The target is a DUF2452 domain-containing protein from a marine metagenome, possibly a single domain of it.

Target sequence: MTAMEHHANKQIESLKEQAKVLVKQAEEIKERVELAYLINNAKFGFKPVLLKTYYLYKKEETLILSLIAPTEWDSPYGECVAKVRQLGDSTWEKVKEDGKG

Starting nanobody (VHH), numbered sequentially rather than by an antibody scheme: QVQLQESGGGLVQAGGSLRLSCVASGRTISNDLTVWFRQAPGKERKFVAAILDGLTEYAESVKGRFTISRDNAKNTVHLQMNSLKPEDTAVYYCHSRDESTGENYWGKGTQVTVSS

All structures and changes in binding described here are inferred by computation, and none has been measured.

## Mutant 1: positions 50, 55 and 56

The baseline, meaning the best design so far, is initially the starting nanobody. This mutant makes three edits in its CDR2 loop: Ala50 to Lys, Leu55 to Met and Thr56 to Tyr. Leu55 rests against the target's Val49, Tyr54 and Leu67. Ala50 only grazes target Leu67 and Ile68, and Thr56 grazes target Gly45 and Phe46.

Computed binding goes down, and no reliable bound structure emerges. A long, charged lysine may fit poorly beside hydrophobic target residues, but the three effects cannot be separated.

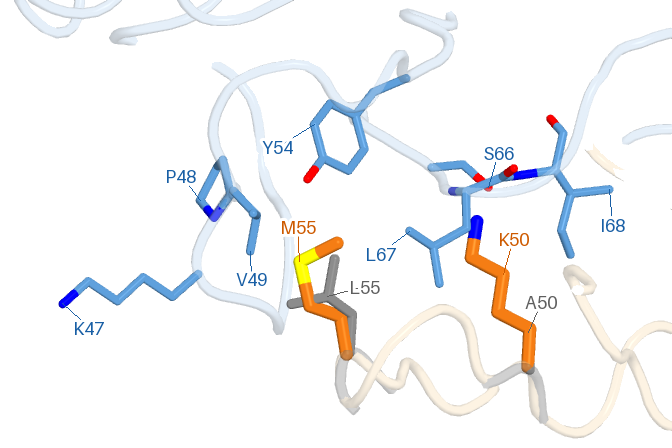
Leu55 to Met and Ala50 to Lys are overlaid on the baseline pose, with old side chains gray, new ones orange and target residues, including Val49, Tyr54, Leu67 and Ile68, blue. In every panel, a dashed line is a polar contact in that particular model; some don't hold up in repeat predictions, and the text doesn't count them.

## Mutant 2: positions 33, 50 and 55

The binder edits are Leu33 to His in CDR1, with Ala50 to Met and Leu55 to Phe in CDR2. Both leucines lie against target Leu67, which Ala50 just reaches.

The result is a drop in computed binding, with the pose left uncertain. Three bulkier side chains around one target leucine could crowd it, though none can be blamed individually.

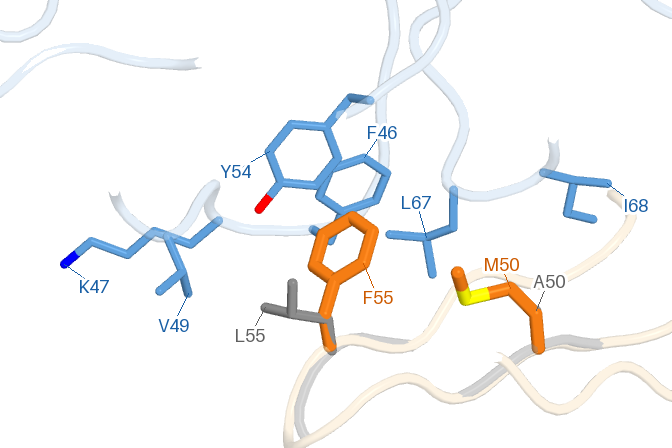
Leu55 to Phe and Ala50 to Met are overlaid on the baseline pose near target Tyr54, Leu67 and Ile68.

## Mutant 3: position 53

In CDR2, Asp53 to Asn replaces a residue that forms a salt bridge with target Lys52.

Computed binding stays about level, so the baseline is kept. Asparagine, similar in shape but uncharged, only brushes the lysine. This salt bridge apparently contributes little, perhaps because water competes for both charges.

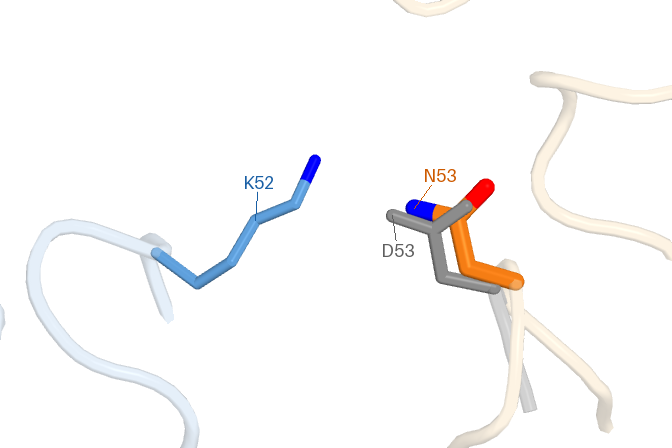
Asp53 to Asn is shown beside target Lys52.

## Mutant 4: position 33

Leu33 to Phe acts alone, at the binder's hydrophobic contact with target Leu67.

Computed binding goes down, and the binder cannot be placed with confidence. Phenylalanine is also hydrophobic, so the likely trouble is shape: a broad, rigid ring may not fit where leucine does.

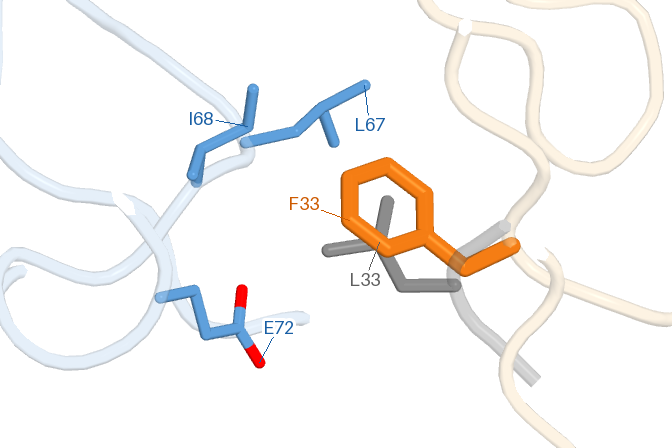
Leu33 to Phe is shown with target Leu67, Ile68 and Glu72.

## Mutant 5: position 53

Asp53 to Tyr puts an aromatic ring in place of the binder's salt bridge to target Lys52.

This lowers computed binding and leaves no dependable pose. Since asparagine gives up the charge harmlessly, tyrosine's bulk, or its effect on the loop's shape, is the more plausible cause.

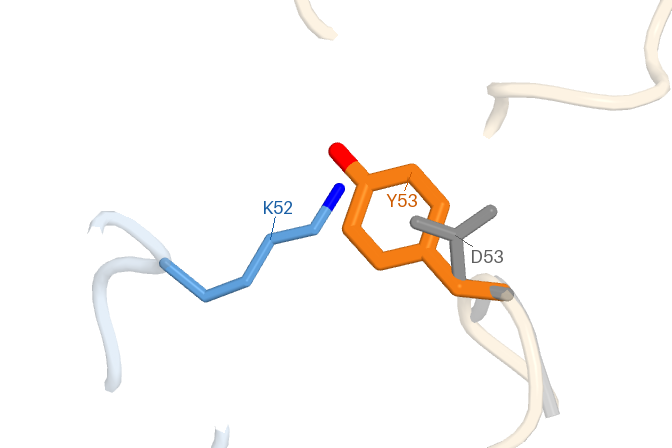
Asp53 to Tyr is overlaid on the baseline pose beside target Lys52.

## Mutant 6: positions 54, 55 and 100

Gly54 to Glu and Leu55 to Glu in CDR2 accompany Ser100 to Arg in CDR3. Of the old residues, only Leu55 makes steady contact, with target Val49, Tyr54 and Leu67.

Computed binding goes up, and this mutant becomes the baseline with all three edits. Binder Glu55 keeps the leucine's contacts and reaches target Phe46. It also forms a salt bridge with target Lys52 and a hydrogen bond with target Tyr54.

Glutamate suits such a mixed site because its carbon stem can lie against hydrophobic groups while its tip meets polar ones. Binder Glu54 and Arg100 make no lasting contact, so Glu55 is the likeliest contributor, though this mutant does not isolate it.

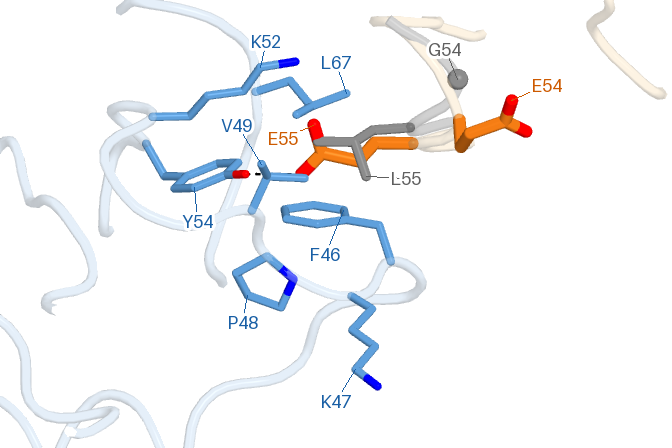
Leu55 to Glu and Gly54 to Glu are shown with target Phe46, Val49, Lys52, Tyr54 and Leu67.

## Mutant 7: position 56

Thr56 to Pro alters a CDR2 residue in only glancing contact with target Gly45, Phe46 and Leu67.

Computed binding falls sharply, and no trustworthy pose remains. Proline restricts the backbone and lacks an amide hydrogen, so it may distort the stretch between binder Glu55 and Glu57. The latter hydrogen-bonds to target Ser66, Tyr77 and the Leu67 backbone.

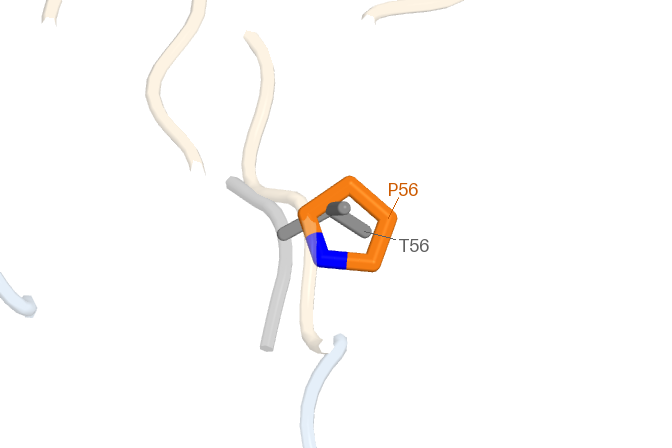
Thr56 to Pro is overlaid on the baseline pose, with no target residue close enough to draw.

## Mutant 8: positions 55, 56 and 104

The binder receives Glu55 to Met, Thr56 to Ile and, in CDR3, Asn104 to Glu. Glu55 bonds with target Lys52 and Tyr54. Thr56 skims target Gly45, Phe46 and Leu67, while Asn104 skims target Glu72.

Computed binding drops a long way, with no settled pose. Methionine cannot replace the glutamate's polar bonds, and Glu104 would bring a negative charge near target Glu72. Either could matter, as could the isoleucine.

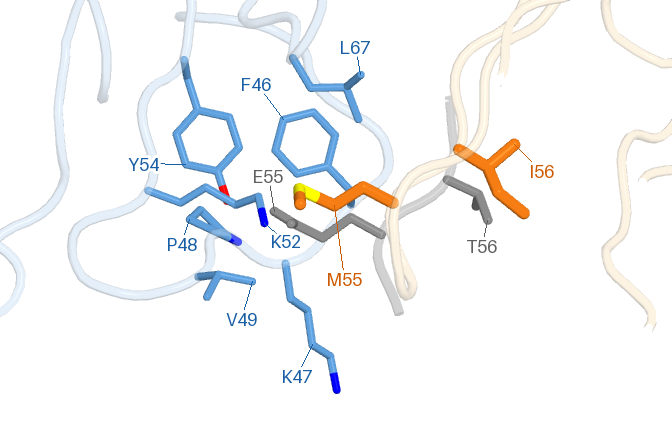
Glu55 to Met and Thr56 to Ile are shown near target Phe46, Lys52, Tyr54 and Leu67.

## Mutant 9: positions 56, 95 and 97

Thr56 to Ile, at the lightly touching CDR2 position, joins His95 to Tyr and Arg97 to Tyr in CDR3. His95 hydrogen-bonds to target Glu72. Arg97 lies along that glutamate, forms a salt bridge with it and hydrogen-bonds to the backbone of target Leu67.

A large fall in computed binding follows, and the pose is unresolved. Replacing both polar partners of Glu72 with bulky, neutral rings is a plausible cause, although the edits are confounded.

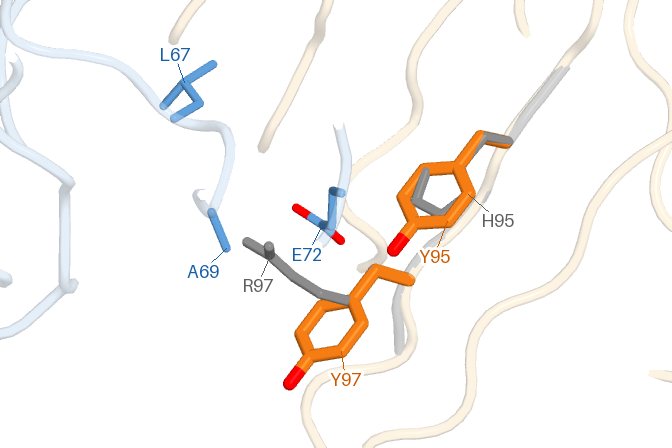
Arg97 to Tyr and His95 to Tyr are overlaid on the baseline pose near target Leu67, Ala69 and Glu72.

## Mutant 10: position 102

Gly102 to Tyr adds a side chain at a CDR3 position with no steady target contact.

Computed binding hardly moves, and the edit is not kept. The tyrosine hydrogen-bonds to target Tyr55, but binder Arg97 loses its bond to the target's Leu67 backbone. The gain and loss may cancel, so a new contact is best judged together with what it disturbs.

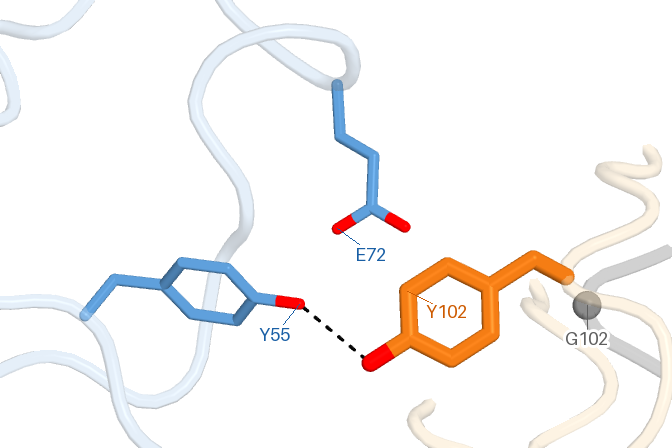
Gly102 to Tyr is shown with target Tyr55 and Glu72.

## Mutant 11: position 56

With Thr56 to Leu, a hydrophobic side chain replaces the CDR2 threonine that grazes target Gly45, Phe46 and Leu67.

Computed binding goes up, and Leu56 joins the baseline. It only brushes target Gly45 and Phe46, so contacts do not explain the gain. Leucine might favor a useful loop conformation. Tyrosine and isoleucine appear here only among other edits, so their own effects are unknown.

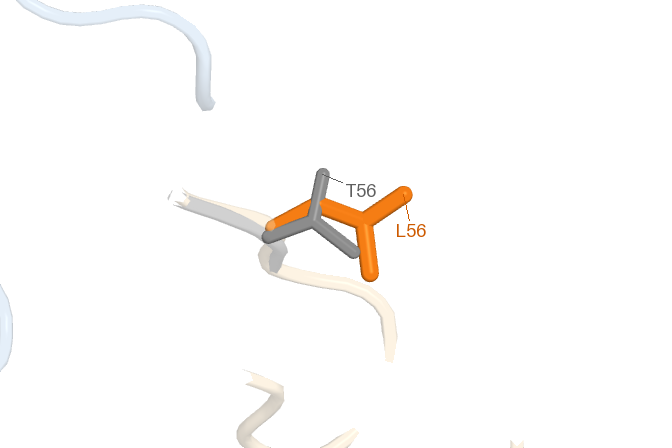
Thr56 to Leu is shown, with no target residue near enough to draw.

## Mutant 12: position 55

Glu55 to Met now stands alone. The binder's glutamate lies against target Phe46, Tyr54 and Leu67, with polar bonds to target Lys52 and Tyr54.

Computed binding goes down steeply. Methionine keeps the packing and adds target Val49, but the salt bridge and hydrogen bond disappear. This suggests that hydrophobic contact cannot make up for the carboxylate, and supports the reading of mutant 6.

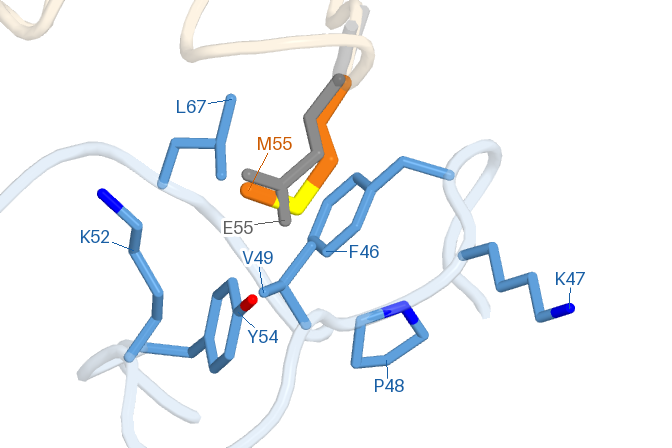
Glu55 to Met is shown among target Phe46, Val49, Lys52, Tyr54 and Leu67.

## Mutant 13: position 55

Glu55 to Val puts a short, branched side chain in place of the same partner of target Lys52 and Tyr54.

The loss in computed binding is large. Valine touches target Phe46, Val49 and Leu67 but engages neither Lys52 nor Tyr54, and binder Glu57 loses its hydrogen bond to target Tyr77. Valine seems to lack both the reach and the polarity this site favors.

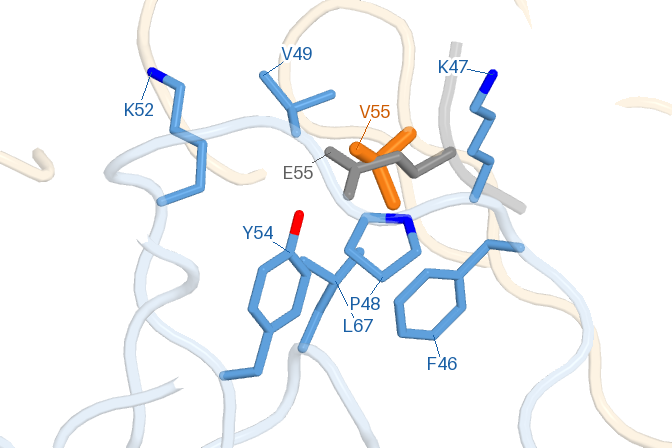
Glu55 to Val is shown among target Phe46, Val49, Lys52, Tyr54 and Leu67.

## Mutant 14: position 104

Asn104 to Leu changes a CDR3 residue that only just reaches target Glu72.

Up goes computed binding, and Leu104 is carried into the baseline. The leucine now rests against Glu72. It probably covers the glutamate's carbon stem and may shelter its bonds to binder His95 and Arg97. A charged target residue can offer nonpolar surface too.

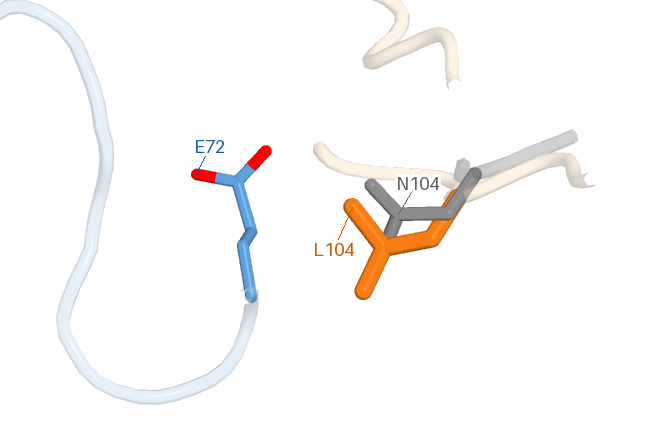
Asn104 to Leu is shown beside target Glu72.

## Mutant 15: position 33

Leu33 to Glu introduces a charge where CDR1 now nestles against both Leu67 and Ile68 of the target.

Computed binding goes down heavily, and no convincing pose is found. Unlike position 55, this site seems to offer a carboxylate no partner to repay the cost of shedding water. Nearby target Glu72 may also repel it.

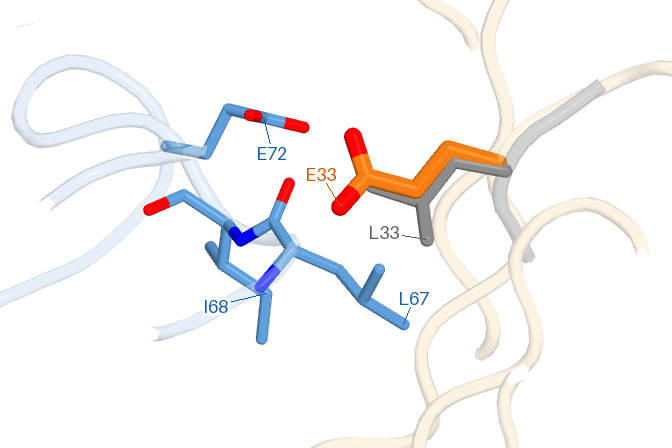
Leu33 to Glu is overlaid on the baseline pose near target Leu67, Ile68 and Glu72.

## Mutant 16: position 97

Arg97 to Ile replaces the CDR3 residue that links target Glu72 and the Leu67 backbone.

A steep decline in computed binding leaves the binder's placement in doubt. Isoleucine's side chain can supply neither the salt bridge nor the hydrogen bond, which points to arginine's long reach and charged tip as the useful features.

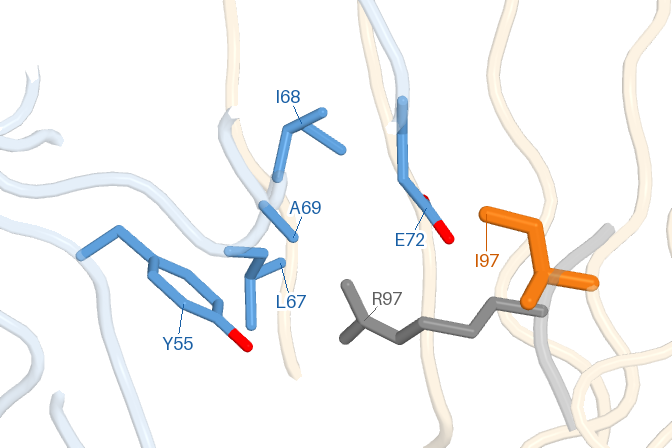
Arg97 to Ile is shown near target Leu67, Ala69 and Glu72.

## Mutant 17: position 55

Glu55 to Val returns, now on the baseline containing Leu104. The binder's glutamate still bonds with target Lys52 and Tyr54.

Computed binding goes down, plainly though less steeply than before. Valine again touches target Phe46, Val49 and Leu67 without polar bonds. Binder Glu57 gains contact with target Phe46, while binder Leu33 slips off target Ile68. The missing carboxylate remains the likely common cause.

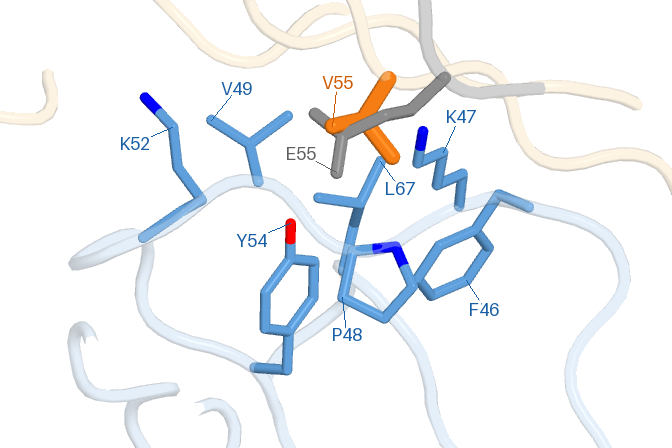
Glu55 to Val is shown with target Phe46, Val49, Lys52, Tyr54 and Leu67.

## Mutant 18: position 97

Arg97 to Ala trims the binder's partner for target Glu72 and the Leu67 backbone to a methyl group.

Computed binding plunges, and no pose is well supported. Alanine is too small to make crowding a likely explanation, so the shared problem with isoleucine is probably the loss of arginine's interactions.

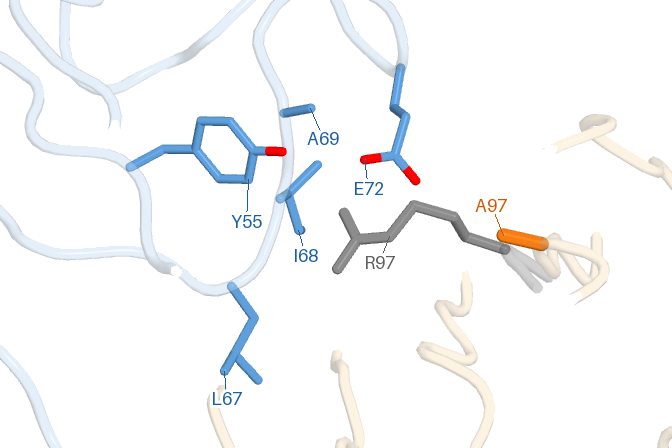
Arg97 to Ala is overlaid on the baseline pose near target Leu67, Ala69 and Glu72.

## Mutant 19: position 33

Leu33 to Ile moves the branch point of the binder side chain that sits against target Leu67 and Ile68.

Computed binding goes down. Isoleucine keeps both contacts, and binder Glu55 gains one with target Val49, so the contacts do not account for the loss. As with phenylalanine, the position may be sensitive to exact shape.

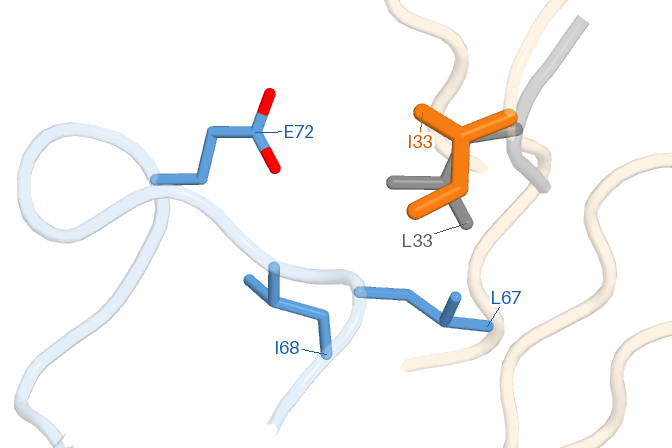
Leu33 to Ile is shown with target Leu67, Ile68 and Glu72.

## The resulting design

The best design overall is mutant 14, which carries Gly54 to Glu, Leu55 to Glu, Thr56 to Leu, Ser100 to Arg and Asn104 to Leu. Its computed binding is far above that of the starting nanobody, and its predicted interface is moderately confident.

Final sequence: QVQLQESGGGLVQAGGSLRLSCVASGRTISNDLTVWFRQAPGKERKFVAAILDEELEYAESVKGRFTISRDNAKNTVHLQMNSLKPEDTAVYYCHSRDERTGELYWGKGTQVTVSS

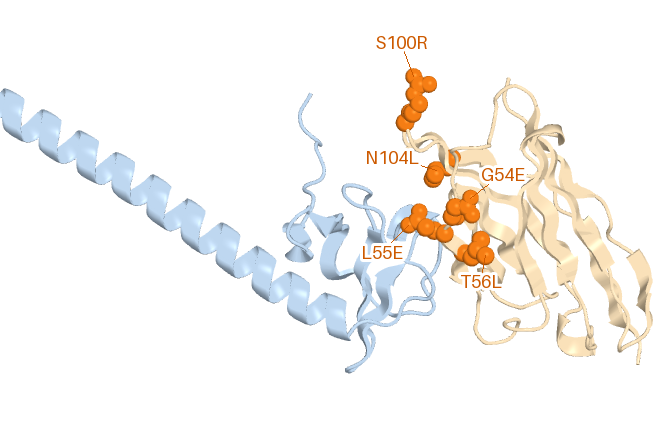
The final complex is shown with the target pale blue, the binder pale orange and the side chains that differ from the start as orange spheres.

## What this target wants from a binder

The predictions favor hydrophobic cover for the target's Leu67 and Ile68. Binder Leu33 touches both and outperforms phenylalanine, isoleucine and glutamate. Binder Val35, Phe47, Ala50 and Leu52 complete this patch, while framework Phe37 and Phe47 meet target Trp73, though none of these is tested alone.

Around the patch, the predictions favor long, charged side chains that both pack and bond. These are binder Glu55 for target Lys52 and Tyr54, and binder Arg97 for target Glu72 and the Leu67 backbone. Binder His95 and Glu57 add hydrogen bonds of untested individual value. Leucine is preferred at binder position 104, against target Glu72, and at 56, for reasons the contacts leave open. Binder position 53 accepts aspartate or asparagine.

The edits to avoid, by these predictions, are nonpolar replacements for binder Glu55 or Arg97, proline at 56, tyrosine at 53, and charge or altered shape at 33.